Engineer: The target is bacterial alkyl hydroperoxide reductase C: MKTVGQPFPTFNLLATVTNDPQTAFETITDQSYPNQWKVFFFWPKDFTFVCPTELKAFNDLHEDFSDRDAVLLGGSIDSEFVHLAWRQQHDDLKSLHYPMLSDIQRQLATELGILNEEGVMQRATYIVDPHNIIRFSMITDSNVGRNPKEVLRVLDALQTDELCPCNWQPGETTITQSLQATEEA

The starting minibinder is: HHGGYLDDDEAYYAKGYLYAFVIAASFARGPAEPELREIAREAREMLNGDVYLYQEDIEDALERAERIVRENPGNYYLEHARDRLREIVEVFNQ

Predicted starting complex, target first:
Amino acid sequence: MKTVGQPFPTFNLLATVTNDPQTAFETITDQSYPNQWKVFFFWPKDFTFVCPTELKAFNDLHEDFSDRDAVLLGGSIDSEFVHLAWRQQHDDLKSLHYPMLSDIQRQLATELGILNEEGVMQRATYIVDPHNIIRFSMITDSNVGRNPKEVLRVLDALQTDELCPCNWQPGETTITQSLQATEEA
Amino acid sequence: HHGGYLDDDEAYYAKGYLYAFVIAASFARGPAEPELREIAREAREMLNGDVYLYQEDIEDALERAERIVRENPGNYYLEHARDRLREIVEVFNQ
């Protein structure tokens, strides 16, 4: 299982990027977004009820991630054709602003260590820095949808490059800043 | 099991993977092939219709999908979508 401090695995996957069959598919690799942060979130399989709420919730924050020079990438073990069918069928998925990676052969899931006994991905989330190092990983139970605002909060904390205390929120003082302030005479 | 028709969850799953199978098959064999056009039409009607989806409808679709998979050996996209349709049919037989 890959965790914080390790490089994110190399990958070369087809992705569904629109719901228009003429433009729907692109190849994405670990080299596709140089010098950017990458937020990966994975779900077990398409055509389920918990996953669409998460895909929409991440999409609602896509500009917030983009403003922080971070790219969202979704994915599951379903094919790019399944992803396309799902986007076309579900109103909340028709205009997603991030690609849906297709790990149909399970190479990425296997290297990450998130393939479960049913042969699908766990609900895993990763923040990967511009040097391809995992800085955050979270695995949530299959029955519980994730909170993308927490992922955004952790990204903000990581990007300060300072010591952030428990329950830190963007705009609050870091421990590093507090220590500098106490150096007064 | 639901008395010969799929509930909303089963229908959502089955329709989705049937449509995905048709998309994958059209890339492998071309969209003009008469059997694929018929399957595509049926899938679109299921997706857009307010019609009950019966166990027999999915069993018939799976039979067609199995033949197409045999005609395109090694196509894991077709196999993947077919396997998802099998899961629904297997639930009916339990």

Analyst: All structures here, and the effects of every sequence change, are computed predictions rather than measurements.

Engineer: What happens when the binder takes Tyr13 to Asp and Tyr77 to His?

Analyst: It becomes a much poorer predicted binder. Tyr13, in helix 1, originally rests against the target's Lys45. Tyr77, in helix 4, contacts target Ser79, Phe81 and Ile104 and hydrogen-bonds to Glu80. Smaller side chains may not reach these partners, but the variant has no reliable placement to confirm that. The start remains the reference.

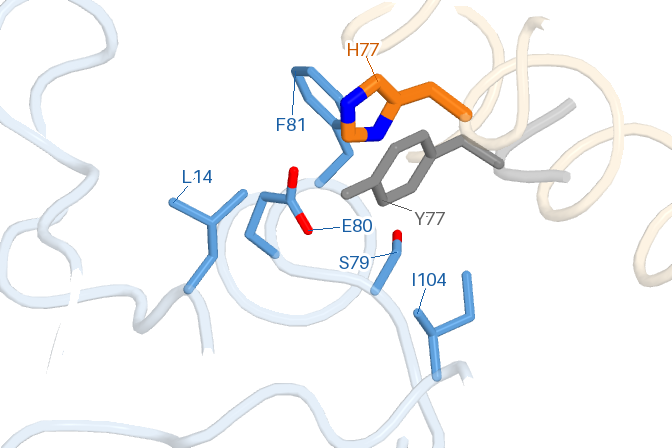
Binder Tyr77 (gray) to His (orange), with target Leu14, Ser79, Glu80, Phe81 and Ile104 in blue. These views use one predicted model apiece and draw its polar contacts as dashes; some don't hold up in repeat predictions, and the text doesn't count them.

Engineer: What about Tyr17 to Ala, Tyr77 to Lys and His80 to Lys?

Analyst: The modelled interaction gets much weaker, and the binder's position becomes uncertain. In the reference, Tyr17 and His80 both hydrogen-bond to target Asp78. Alanine cannot do that, and flexible lysines probably replace the packing of rings poorly, despite the acidic target residues nearby.

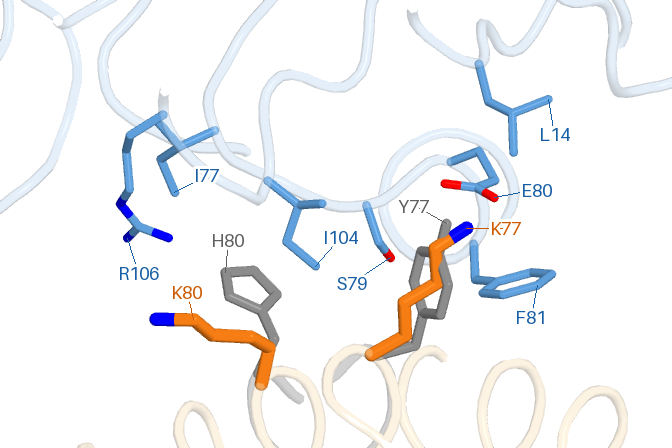
Tyr77 to Lys and His80 to Lys, overlaid on the reference pose near target Ile77, Glu80, Phe81 and Ile104.

Engineer: And Tyr19 to Leu, Leu47 to Gln and Tyr77 to His?

Analyst: These are computed to be strongly unfavorable, with no dependable docking. Binder Tyr19 originally touches target Ala85, and Leu47, in helix 2, touches target Gln89. Losing Tyr77 again makes it a suspect, though it has not changed alone.

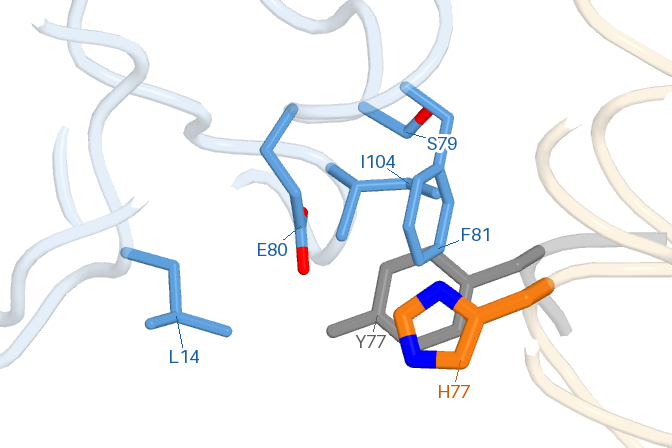
Tyr77 to His, overlaid on the reference pose near target Ser79, Glu80, Phe81 and Ile104.

Engineer: How do Ile23 to Trp, Phe27 to Trp and Tyr77 to Phe fare?

Analyst: They give a far poorer predicted binder, which cannot be placed reliably. Ile23 and Phe27 normally cover a hydrophobic target patch of Phe25, Phe81, Leu84 and Ala85. Tryptophans may crowd it, while phenylalanine at 77 lacks the hydroxyl to bond with target Glu80.

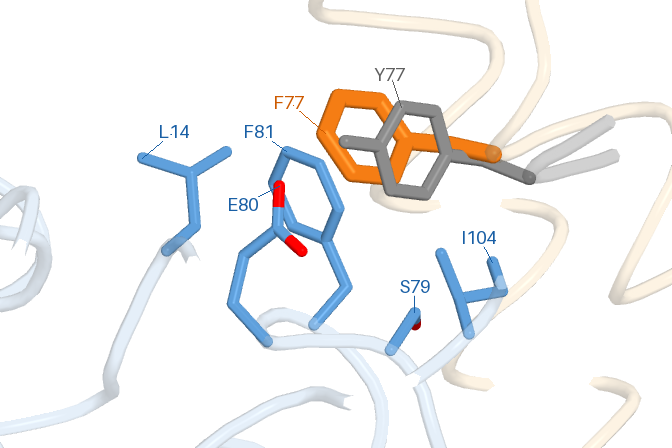
Tyr77 to Phe beside target Ser79, Glu80, Phe81 and Ile104.

Engineer: What about Asp9 to Val and Ala24 to Ile?

Analyst: The modelled interaction gets much stronger, making this the reference. Both helix 1 positions keep their target partners, Phe49 for position 9 and Phe81 for 24. Branched nonpolar side chains plausibly suit those rings, but neither substitution is isolated. Binder Tyr76 also gains a hydrogen bond to target Glu80 and packing with Phe81, and Phe27 reaches target Pro21, while some contacts disappear, including Leu47's with target Gln89.

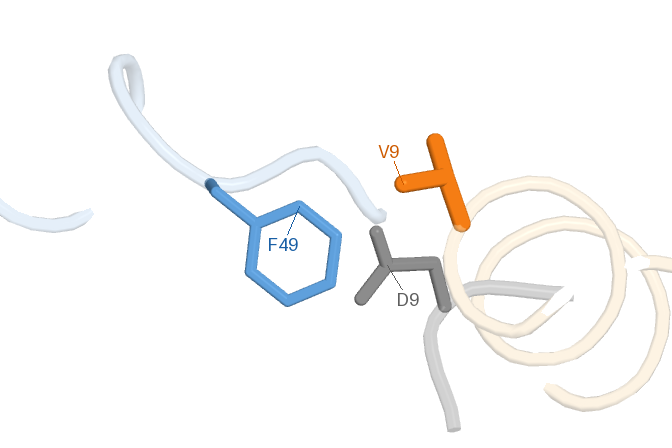
Asp9 to Val beside target Phe49.

Engineer: The next step has Ile24 to Ala, Ala61 to Leu and Arg84 to Phe.

Analyst: That is a better predicted binder, and all three carry forward. Arg84, in helix 4, only grazes target Ser79 and Val82, whereas phenylalanine lies against both and Phe81. A ring probably suits this largely nonpolar spot better than a charge. Leu61, in helix 3, makes no lasting target contact, and the restored Ala24 still touches target Phe81. Phe84 is thus the likeliest contributor, though unproven.

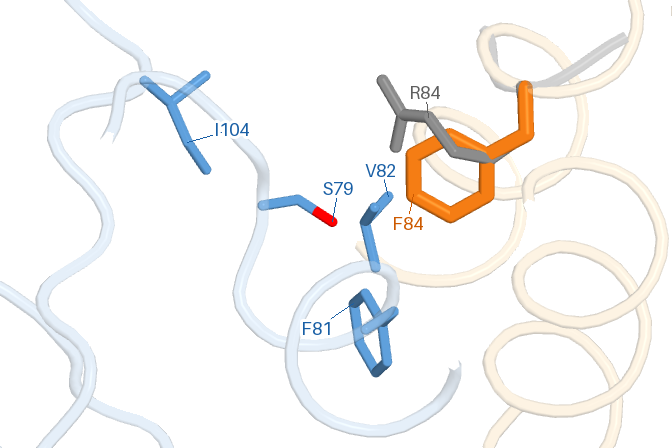
Arg84 to Phe near target Ser79, Phe81, Val82 and Ile104.

Engineer: What follows from Ala24 to Leu and Tyr76 to Glu?

Analyst: The pair is computed to be unfavorable. Leu24 still meets target Phe81, but Glu76 loses the tyrosine's packing on that ring and its hydrogen bond to target Glu80, which may also repel the new carboxylate. Since isoleucine fits at 24 earlier, position 76 seems the likelier cause.

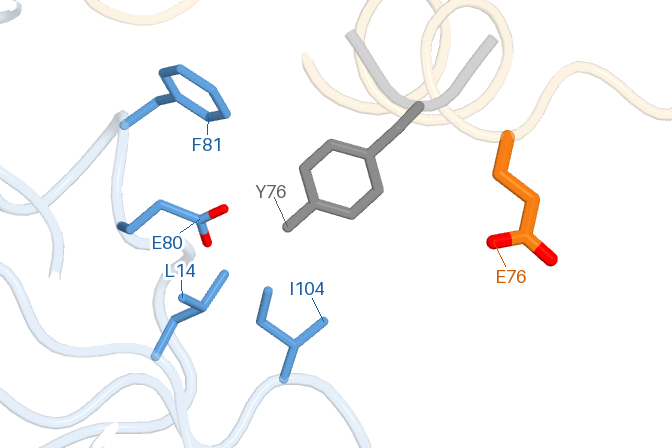
Tyr76 to Glu near target Leu14, Glu80, Phe81 and Ile104.

Engineer: And Ala20 to Glu, Ala24 to Gln and Phe84 to Trp?

Analyst: The modelled interaction weakens sharply, leaving no trustworthy pose. In the reference, these positions together cover target Phe81 and Val82. Long polar side chains could be costly to bury there, and tryptophan may be too large.

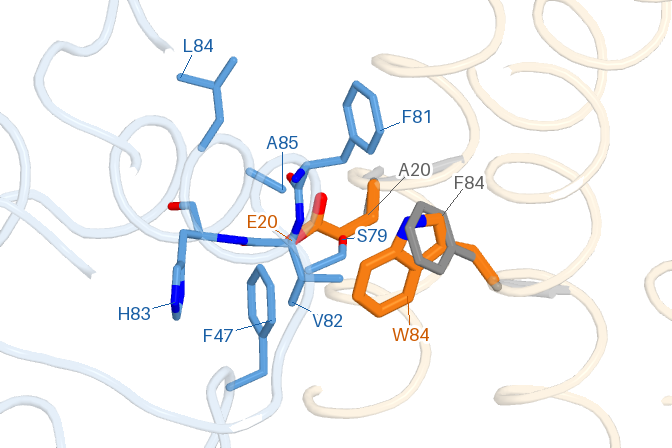
Ala20 to Glu and Phe84 to Trp, overlaid on the reference pose near target Phe47, Ser79, Phe81 and Val82.

Engineer: What about Ala20 to Tyr with Tyr76 to Ile?

Analyst: The result is a much poorer predicted binder. Where Ala20 touches only target Val82, tyrosine adds Phe47, Trp86 and a hydrogen bond to Gln89. But the binder shifts: Val9 leaves target Phe49, and Tyr12 loses target Thr48 and its bond to Trp86. Ile76 trades target Glu80 and Phe81 for Ile104. Bulk at 20 may gain local contacts by displacing established ones.

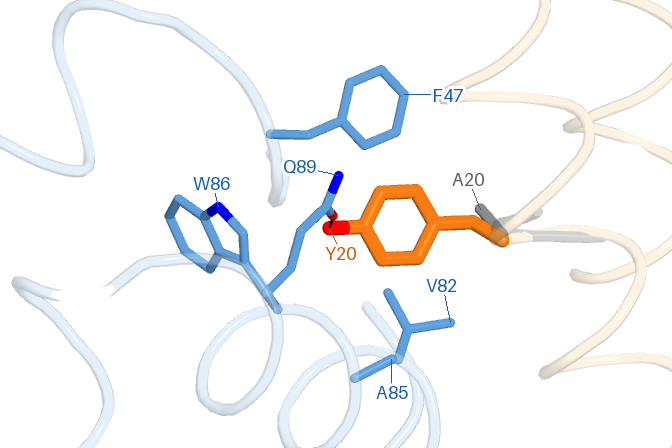
Ala20 to Tyr, with the old binder overlaid on the new pose, near target Phe47, Val82, Trp86 and Gln89.

Engineer: How about Val9 to Glu and Arg70 to Glu?

Analyst: Predicted binding is essentially unchanged, and the reference stays. Glu9 still rests on target Phe49, perhaps through its methylene groups, while position 70, in helix 3, has no consistent target contact either way. This argues against crediting the earlier gain simply to removing the charge of Asp9.

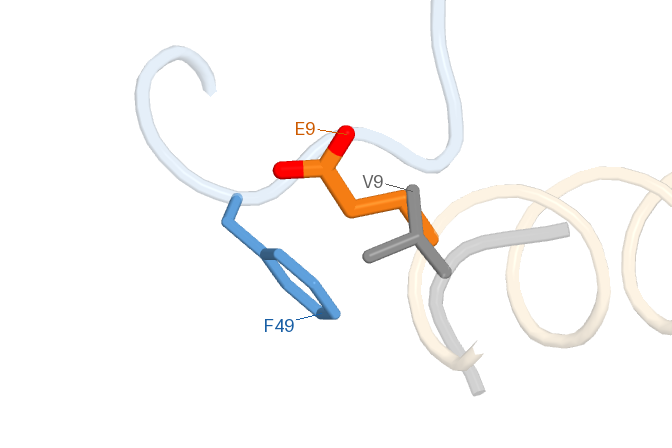
Val9 to Glu beside target Phe49.

Engineer: Next come Tyr12 to Glu and Ala20 to Gly.

Analyst: They are computed to be highly unfavorable, and the docking becomes uncertain. Tyr12 normally lies across the target loop of Phe47, Thr48 and Phe49 and hydrogen-bonds to Trp86. Glutamate probably cannot replace that broad ring. Glycine removes the methyl touching target Val82 and may loosen helix 1.

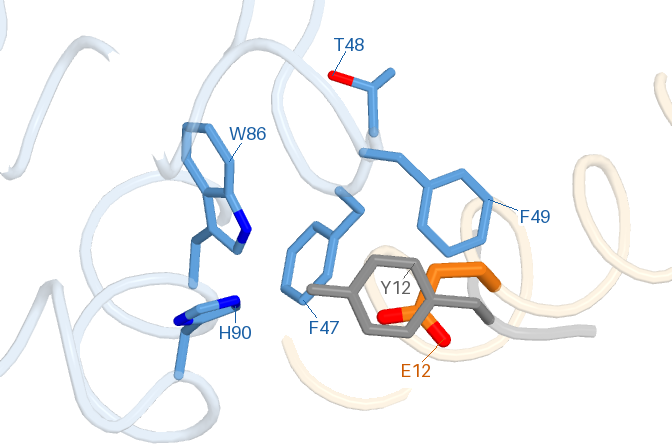
Tyr12 to Glu near target Phe47, Thr48, Phe49 and Trp86.

Engineer: What do Gly16 to Trp and His80 to Ile do?

Analyst: They make the modelled interaction far weaker, with no credible placement. Gly16 only brushes target Phe47 and Ala85, but that need not mean there is room for tryptophan. Isoleucine also replaces the histidine ring that now rests on target Phe81, so either substitution could be responsible.

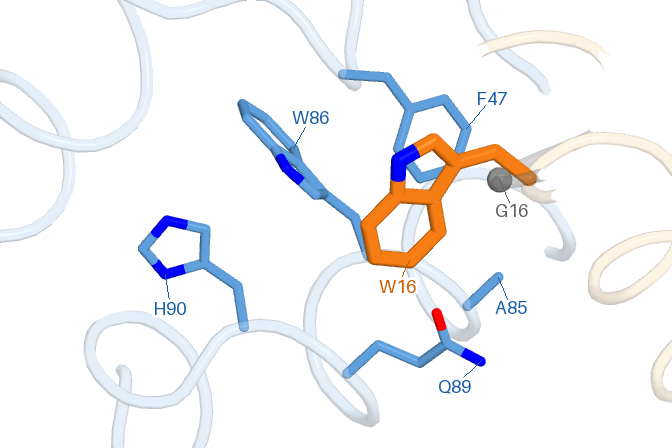
Gly16 to Trp near target Phe47, Ala85, Trp86 and Gln89.

Engineer: And Tyr19 to Ser with Ala20 to Ile?

Analyst: This is a far poorer predicted binder, whose pose is unreliable. The reference's Tyr19 spans target Ala85, Gln88 and Gln89, hydrogen-bonding to Gln88. Serine is probably too short for that, and isoleucine may crowd target Val82.

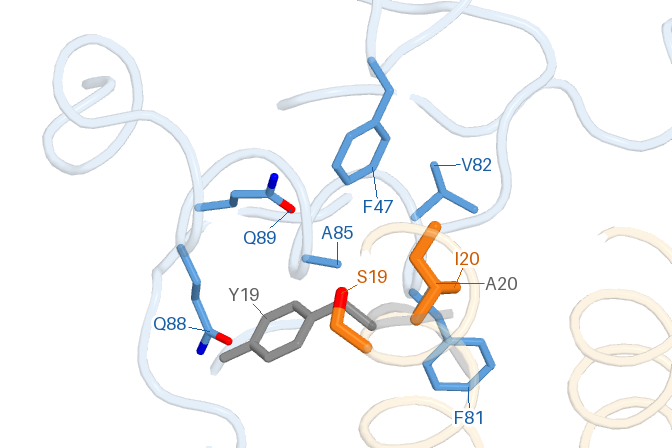
Ala20 to Ile and Tyr19 to Ser near target Val82, Ala85, Gln88 and Gln89.

Engineer: What about Tyr77 to Lys and Phe84 to Tyr?

Analyst: That step is computed to be very unfavorable. Tyr84 keeps the phenylalanine's packing and adds a hydrogen bond to target Ser79. However, Lys77 loses target Phe81, as do binder Tyr76 and His80, and Tyr76's bond to target Glu80 disappears. This suggests that Tyr77 helps seat its helix 4 neighbors.

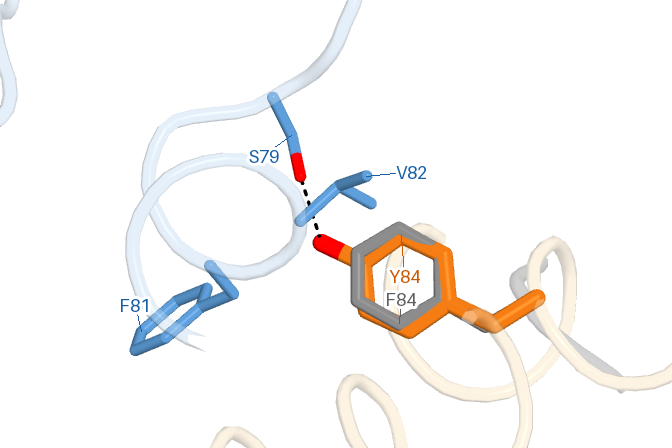
Phe84 to Tyr beside target Ser79, Phe81 and Val82.

Engineer: How do Phe27 to Ile and Phe84 to Glu compare?

Analyst: The modelled interaction gets weaker. Ile27 keeps target Phe81 but no longer reaches Pro21 or Phe25. Glu84 hydrogen-bonds to target Ser79 while giving up the ring's packing there and on Phe81 and Val82. The new bond apparently does not repay the lost aromatic coverage.

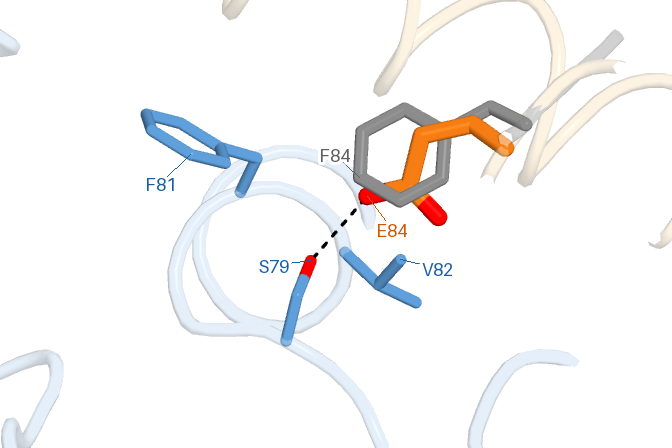
Phe84 to Glu beside target Ser79, Phe81 and Val82.

Engineer: And Val9 to Phe with Ala24 to Arg?

Analyst: It is a poorer predicted binder. The two positions still touch target Phe49 and Phe81, respectively, so their own contacts do not explain it. Elsewhere, binder Tyr13 loses target Phe47, and Tyr76 loses target Glu80 and Phe81, hinting that the larger side chains disturb the fit.

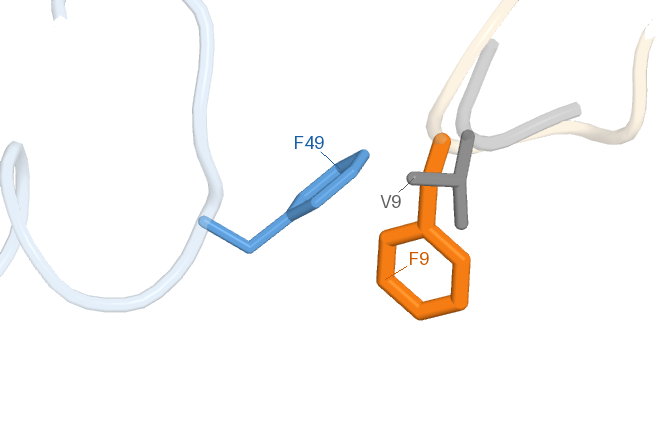
Val9 to Phe beside target Phe49.

Engineer: What about Tyr19 to Trp and Ile23 to Val?

Analyst: The modelled interaction stays about level, so the reference is retained. Trp19 still contacts target Ala85 and Gln89 and hydrogen-bonds to Gln88, while Val23 keeps target Leu84 and Ala85. Similar chemistry seems to serve at both positions.

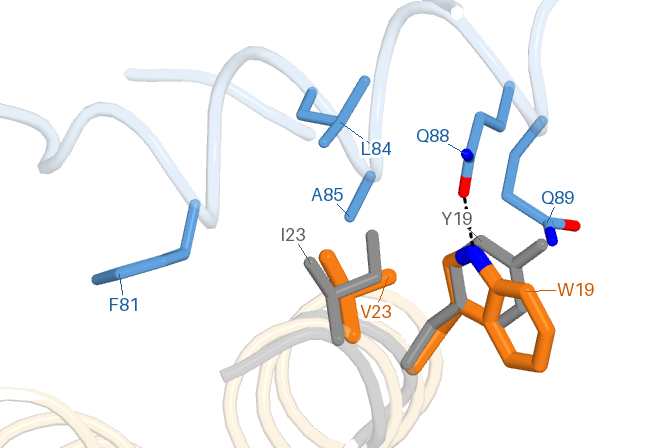
Tyr19 to Trp and Ile23 to Val near target Leu84, Ala85, Gln88 and Gln89.

Engineer: Which design comes out best overall?

Analyst: The one from step six, a much better predicted binder than the start, with a confidently modelled interface. It carries Asp9 to Val, Ala61 to Leu and Arg84 to Phe: HHGGYLDDVEAYYAKGYLYAFVIAASFARGPAEPELREIAREAREMLNGDVYLYQEDIEDLLERAERIVRENPGNYYLEHARDFLREIVEVFNQ

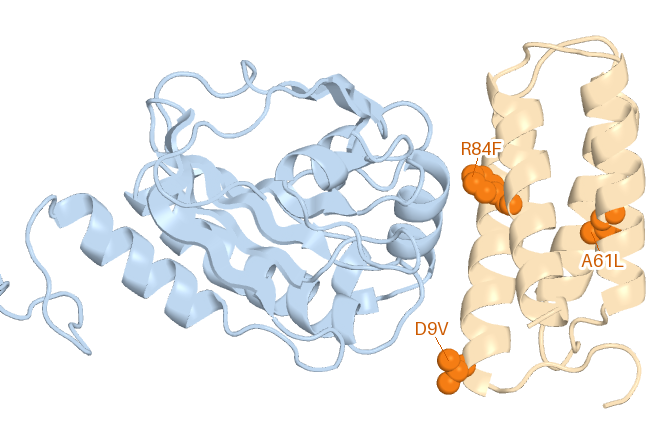
The final complex, with the target pale blue, the binder pale orange and side chains that differ from the start as orange spheres.

Engineer: So what does this target want from a binder?

Analyst: The predictions favor two helices presenting aromatic and small nonpolar side chains around target Phe81 and Val82 and along the loop from Phe47 to Phe49. On binder helix 1, that means tyrosines at 12 and 17 that both pack and hydrogen-bond, Tyr13 beside them, and Phe27 for reach. Position 19 accepts tyrosine or tryptophan, 23 isoleucine or valine, and 9 valine or glutamate. Gly16 and Ala20 appear best kept, with alanine or isoleucine at 24. On helix 4, Tyr76, Tyr77, His80 and Phe84 gather around target Phe81, with Tyr76 bonding to target Glu80.

The predictions disfavor replacing those rings with charged or short side chains, adding bulk at 16 or 20, and putting long polar residues at 24. Every variant that replaces Tyr77 or Ala20 is a much poorer predicted binder, although substitutions always come in groups, so each position's role remains an inference.